Designing an antibody against a Klebsiella putative quinol monooxygenase

The target is a putative quinol monooxygenase from Klebsiella, possibly just one domain of it. Its site spans a helical stretch, neighbouring strands and nearby loops. The binder is an antibody Fv, with residues numbered sequentially along each chain rather than by an antibody scheme. All structures and binding outcomes here are computed, not measured.

Target sequence: MNINIVVFIYPEESFFDEMIFLFKKLKHQTDKEDGCLQFDVYLHEEKFILIEKWENQQSIDTHMSKDYTQNFIGDTKPHIIKTEVYRLKGL

Starting design: VH: EVQLVESGGGLVQPGGSLRLSCAASGFKKGVYYDHWVRQAPGKGLEWVAEFWSHKNEAYYADSVKGRFTISADTSKNTAYLQMNSLRAEDTAVYYCARQVFYIGDDTNDWETYYWGQGTLVTVSS VL: DIQMTQSPSSLSASVGDRVTITCRASQSIYYNLAWYQQKPGKAPKLLIYSADRLKSGVPSRFSGSRSGTDFTLTISSLQPEDFATYYCQQLRYYPFTFGQGTKVEIK

Each mutant is built from the best design so far, the incumbent, and compared with it.

Heavy-chain V31, in CDR-H1, rests against target Q70 and I73. Heavy-chain N108, in CDR-H3, touches target Y86 and hydrogen-bonds to the backbone of R87. Is predicted binding stronger or weaker with V31->R and N108->Y?

Result: Much weaker. The mutant finds no reliable binding position. Both side chains grow and may crowd the interface, but either could be responsible.

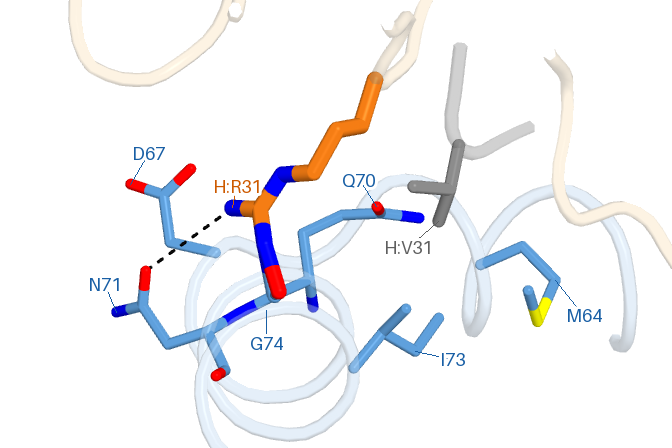
Heavy-chain V31->R near target Q70 and I73, with the old side chain gray, the new one orange and target residues blue. Only one of the repeated predictions is pictured each time, with dashes for its possible hydrogen bonds; the text goes by what most predictions agree on, which may be fewer bonds.

Heavy-chain Y33 lies against target K77, and the backbone of heavy-chain G104 hydrogen-bonds to target R87. Can you tell whether modelled binding gets worse or better with Y33->E and G104->T?

Result: Far worse, most likely. E33 forms a salt bridge with K77, but T104 only grazes the target and loses the backbone bond. Heavy-chain Y102 also loses its bond to target Q57. A branched residue may distort CDR-H3, though the pair cannot be separated.

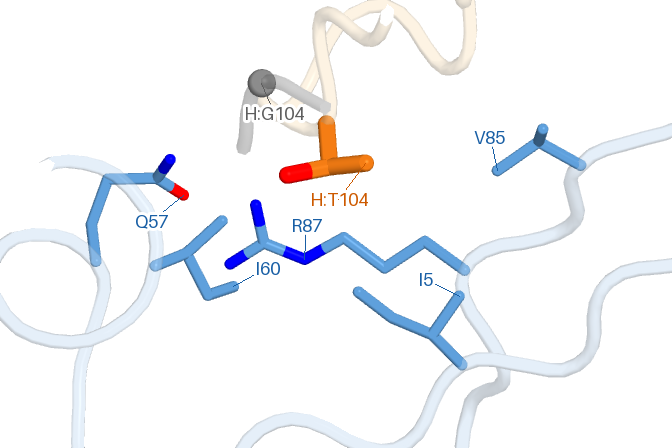
Heavy-chain G104->T near target Q57, I60 and R87.

Heavy-chain D105, in CDR-H3, sits against target Q57. Up, down or flat: where does predicted binding go after D105->P?

Result: Up, and this mutant becomes the incumbent. Proline keeps the Q57 contact and gains no new partner. Its ring restricts the backbone, which may hold the loop in its bound shape; shedding a charge could also help.

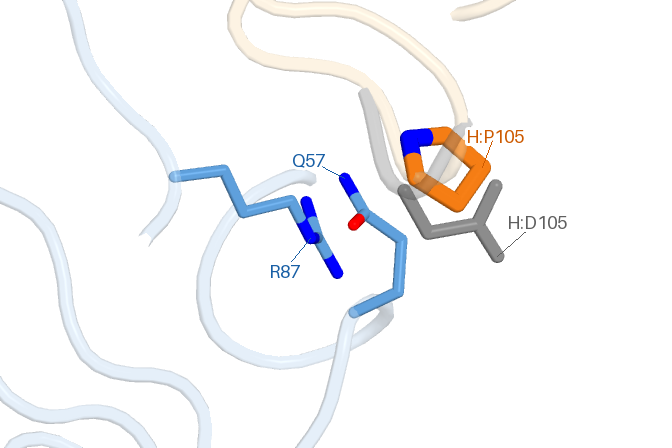
Heavy-chain D105->P near target Q57 and R87.

Heavy-chain T107 only brushes target R87, as light-chain N32 does target I80 and I81. How would you characterise the computed outcome of T107->R with N32->H?

Result: Impaired binding. H32 hydrogen-bonds to the backbone of I80, while R107 finds no lasting partner. Placing arginine near target R87 may be unfavourable, but the contacts do not settle the cause.

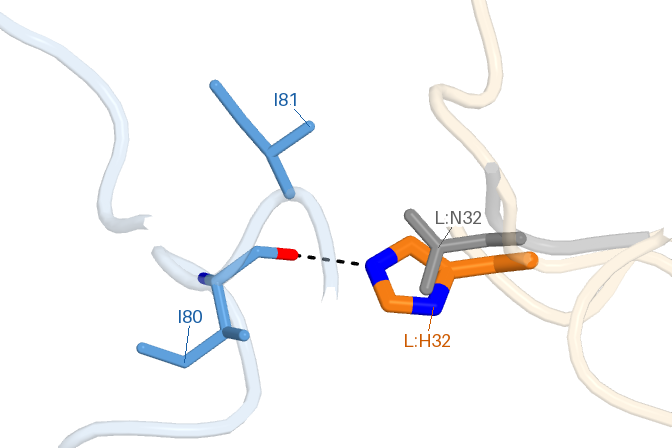
Light-chain N32->H near target I80 and I81.

Heavy-chain P105 touches target Q57, and light-chain Y30 lies against target E12 and I81. True or false: a mutant with P105->Y and Y30->R is predicted to outperform the incumbent?

Result: False; it falls far short, with no dependable docked structure. Arginine might seem a match for E12, but the pair sacrifices both an aromatic contact and proline's rigidity. Either loss could matter.

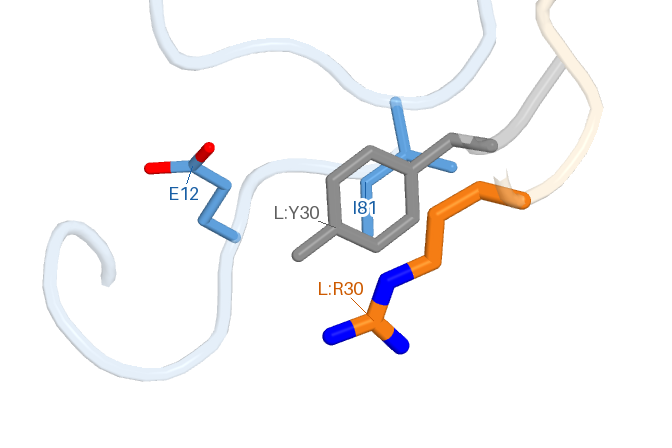
Light-chain Y30->R near target E12 and I81.

Heavy-chain K55 forms a salt bridge with target D75. Light-chain R53 lies along target E84 and Y86, hydrogen-bonding to Y86 and the V85 backbone. Which word fits predicted binding with K55->S and R53->N, stronger or weaker?

Result: Weaker, by a wide margin. Neither replacement stays in touch with the target. Short, neutral side chains probably lack the reach and charge that suit these acidic surroundings.

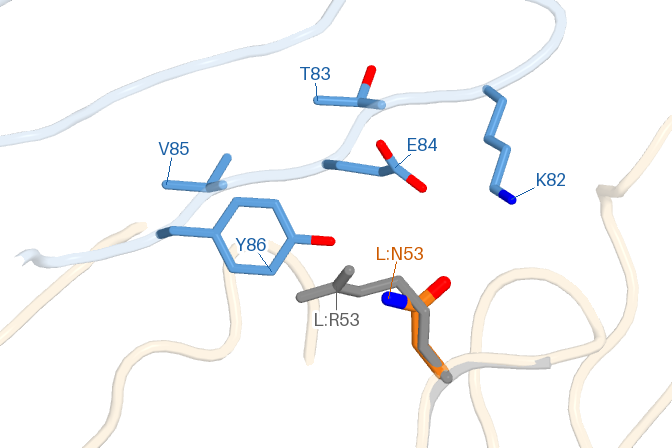
Light-chain R53->N near target E84, V85 and Y86.

Heavy-chain G104 bonds to target R87 through its backbone. Is binding expected to get worse or better with G104->P?

Result: Worse, most likely. The bond survives, although light-chain R53 loses contact with target E84. Proline helps one position along, but here the loop may need glycine's small size or backbone freedom.

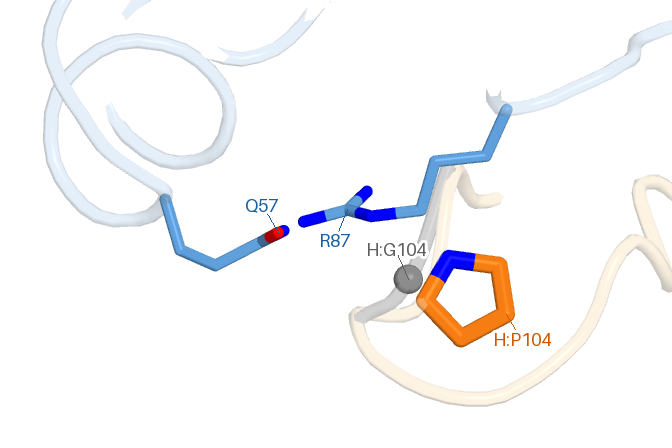
Heavy-chain G104->P near target Q57 and R87.

Light-chain Y31, in CDR-L1, covers target I81 and K82. Does modelled binding go up, down or stay flat after Y31->R?

Result: Sharply down. Arginine still touches K82 but loses I81, and it brings like charges together. Heavy-chain Y102 also loses its bonds to target Q57 and D61, suggesting that repulsion and poorer packing unsettle the wider interface.

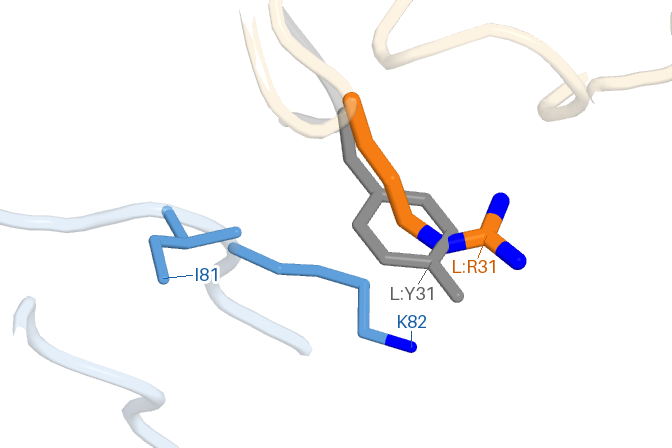
Light-chain Y31->R near target I81 and K82.

Heavy-chain K55, in CDR-H2, pairs with target D75. What is the predicted outcome of K55->N alone?

Result: Impaired binding. Asparagine makes no persistent contact, and neighbouring heavy-chain H54 loses its hold on target D67 and N71. As with serine, the missing salt bridge is the likely problem, and it may normally steady the whole loop.

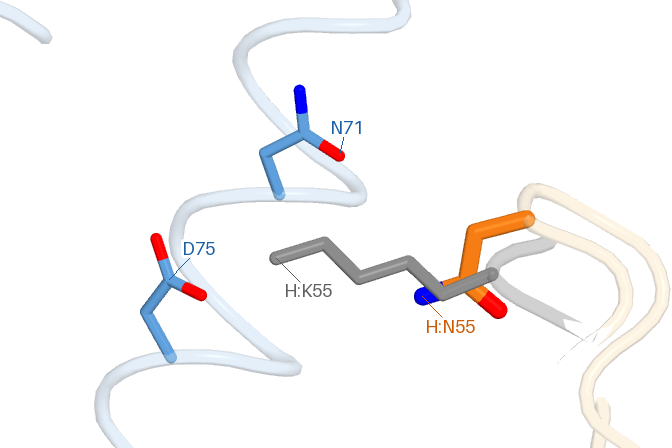
Heavy-chain K55->N near target N71 and D75.

Heavy-chain N108 touches target Y86 and bonds to the R87 backbone, while light-chain Y93 skims target E12. True or false: N108->M with Y93->W would beat the incumbent in predicted binding?

Result: False; it underperforms. W93 settles against target P78, but M108 merely grazes target V85. Methionine cannot replace the hydrogen bonding of asparagine's amide, which may outweigh the added packing.

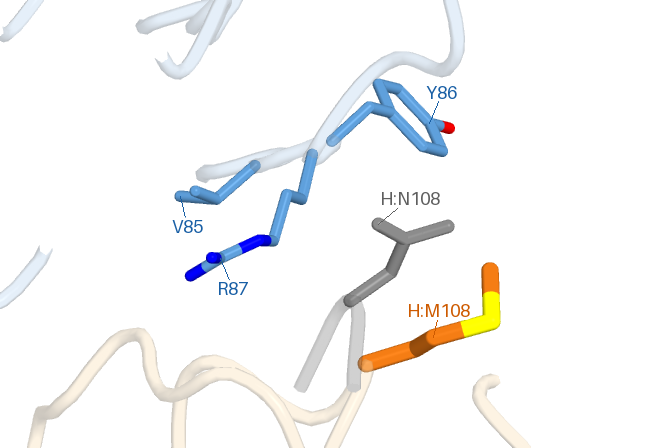
Heavy-chain N108->M near target V85, Y86 and R87.

Heavy-chain Y102 hydrogen-bonds to target Q57 and D61. Light-chain R92 forms a salt bridge with target E12 and bonds to the P78 backbone. Stronger or weaker: how is binding predicted to change with Y102->F and R92->D?

Result: Much weaker, and the complex cannot be modelled with confidence. Phenylalanine lacks tyrosine's hydroxyl, and aspartate would face the like charge of E12. Both are plausible causes, and neither is isolated.

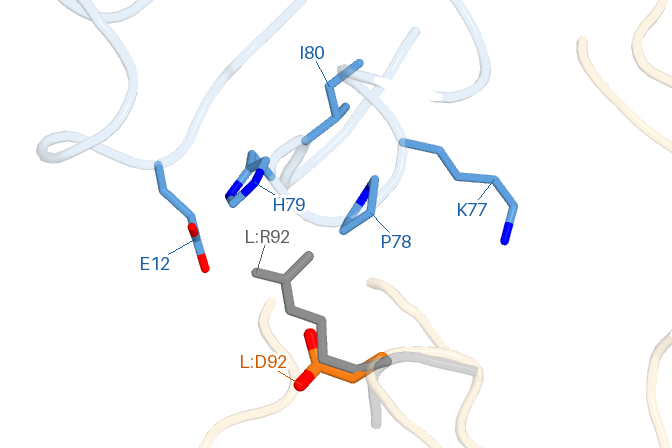
Light-chain R92->D, laid onto the incumbent's pose, near target E12 and P78.

Heavy-chain Q99, at the base of CDR-H3, makes only glancing contact with target K77. Can you tell whether Q99->Y makes computed binding worse or better?

Result: Worse, most likely. Tyrosine packs against K77, but heavy-chain F101 shifts from K77 to target M64 and I73, and heavy-chain N108 loses target Y86 and R87. The extra bulk appears to rearrange the loop at a net cost.

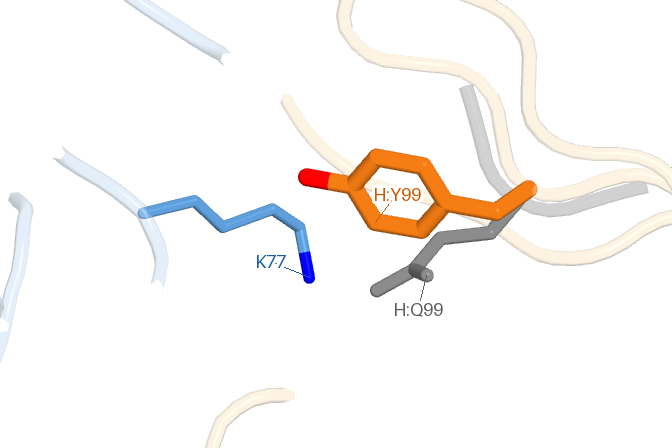
Heavy-chain Q99->Y near target K77.

Heavy-chain K28 has no lasting target contact, and heavy-chain W52 rests on target G74. Up, down or flat: what happens to predicted binding after K28->T and W52->F?

Result: Up, and the incumbent now carries both. T28 stays clear of the target, F52 keeps the G74 contact, and heavy-chain K29 gains a salt bridge with target D61. A smaller ring may fit the helix better, or CDR-H1 may settle differently; the credit cannot be divided.

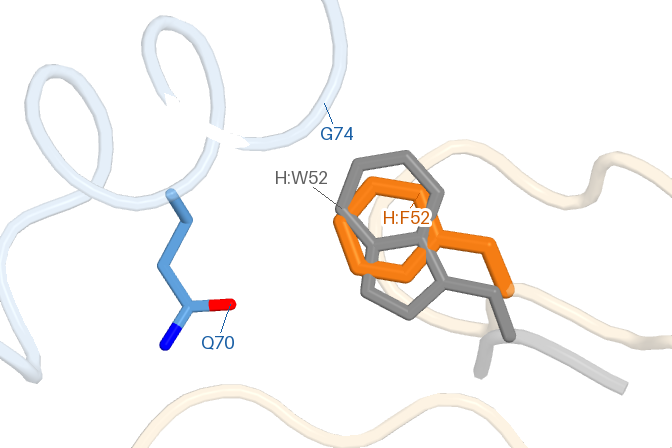
Heavy-chain W52->F near target Q70 and G74.

Heavy-chain G104 still bonds to target R87 in this incumbent. How would you characterise the modelled outcome of G104->P on this background?

Result: Impaired binding. The backbone bond again persists, while heavy-chain I103 gains target I5 and heavy-chain N108 loses target V85. These small shifts explain little, but the repeat supports a preference for glycine.

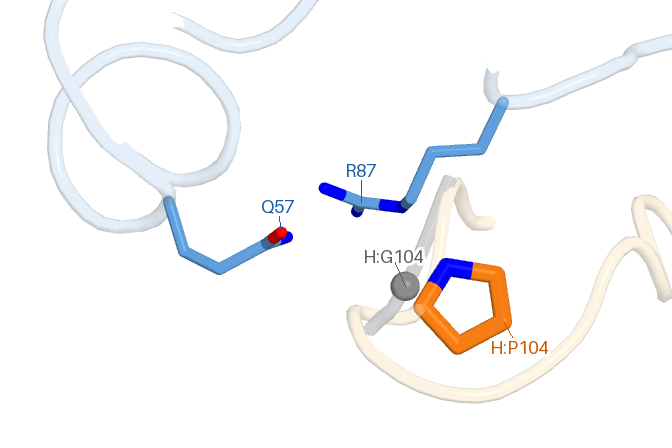
Heavy-chain G104->P near target Q57 and R87.

The backbone partner of heavy-chain G104, target R87, is positively charged. True or false: G104->D is predicted to outperform the incumbent?

Result: False; it does far worse. Aspartate forms no salt bridge, the backbone bond disappears, and heavy-chain Y102 comes away from target D61. Taken with threonine and proline, this suggests that the turn tolerates side chains poorly, even one of complementary charge.

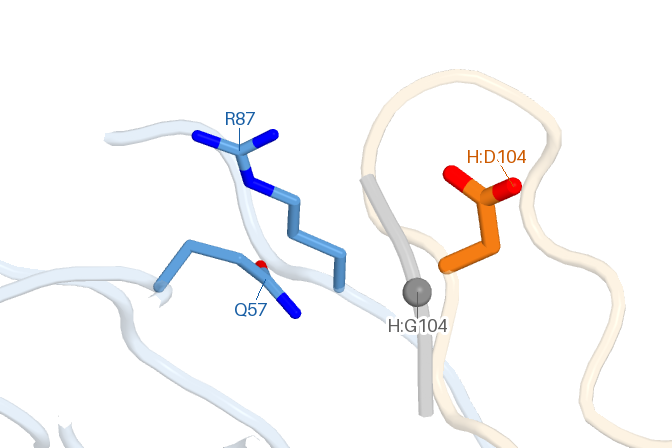
Heavy-chain G104->D near target Q57 and R87.

Heavy-chain V31 sits against target Q70 and I73, and heavy-chain D106 just reaches target R87. Are V31->I and D106->S expected to make binding stronger or weaker?

Result: Weaker. Isoleucine extends to target M64, but heavy-chain G30 loses its backbone bond to Q70, heavy-chain F52 leaves target G74, and S106 has no stable contact. The larger residue may push the loops off the helix, or the lost negative charge near R87 may matter.

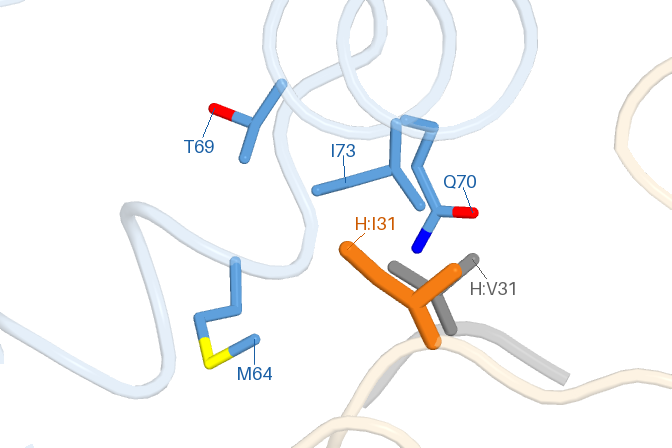
Heavy-chain V31->I near target M64, Q70 and I73.

Heavy-chain P105 lies against target Q57, while light-chain R92 holds target E12 and the P78 backbone. Does predicted binding get worse or better with P105->L and R92->H?

Result: Worse, most likely. Leucine touches Q57 and target R87 and adds a backbone bond to Q57, but histidine only skims P78 and target I80. Those gains probably fail to repay the lost salt bridge, the lost rigidity, or both.

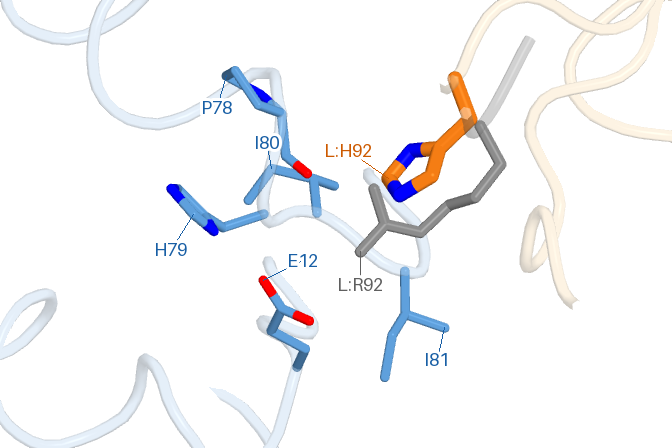
Light-chain R92->H near target E12, P78 and I80.

Heavy-chain K29 lies against target D61 and forms a salt bridge with it. Heavy-chain Y113 makes no regular target contact. Is computed binding up, down or flat after K29->F and Y113->F?

Result: Up, and both join the incumbent. F29 touches D61 without the salt bridge, and F113 remains off the target. The contacts do not explain the gain; either substitution might improve packing within the antibody.

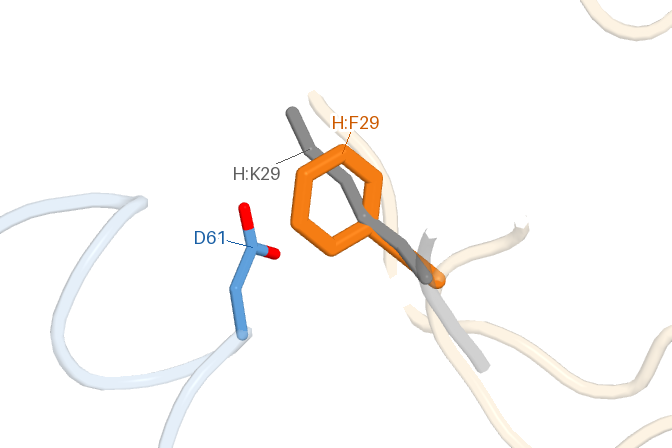
Heavy-chain K29->F near target D61.

This mutant is the best overall. It carries heavy-chain K28->T, K29->F, W52->F, D105->P and Y113->F, with the light chain unchanged. Its interface is confidently modelled, and its predicted binding is far better than that of the start.

Final design: VH: EVQLVESGGGLVQPGGSLRLSCAASGFTFGVYYDHWVRQAPGKGLEWVAEFFSHKNEAYYADSVKGRFTISADTSKNTAYLQMNSLRAEDTAVYYCARQVFYIGPDTNDWETFYWGQGTLVTVSS VL: DIQMTQSPSSLSASVGDRVTITCRASQSIYYNLAWYQQKPGKAPKLLIYSADRLKSGVPSRFSGSRSGTDFTLTISSLQPEDFATYYCQQLRYYPFTFGQGTKVEIK

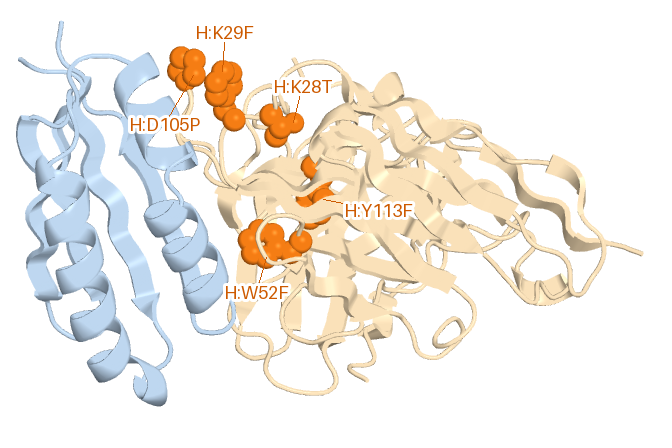
The final complex, with the target pale blue, the binder pale orange and side chains that differ from the start as orange spheres.

The predictions favor a CDR-H3 that keeps its shape between the target's helix and strands. Heavy-chain I103 and W110 supply hydrophobic packing against target I5, I60, M64 and V85. Heavy-chain Y102 and N108 supply polar groups for target Q57, D61 and the R87 backbone. Single substitutions support glycine at heavy-chain 104 and proline at 105.

Around that loop, they favor long, positive side chains: heavy-chain K55 for target D75, light-chain R92 for target E12, and light-chain R53 near target E84, with only K55 tested alone. Aromatic rings suit light-chain 30 and 31 over target I81. The best design meets the helix with a compact valine at heavy-chain 31 and phenylalanines at 29 and 52, although the evidence for these comes from paired substitutions.

The predictions argue against positive charge beside target K82, a bulky ring at heavy-chain 99 and replacing heavy-chain G104. They also discourage trading established hydrogen bonds for extra packing, since a new contact often comes with losses elsewhere in the interface.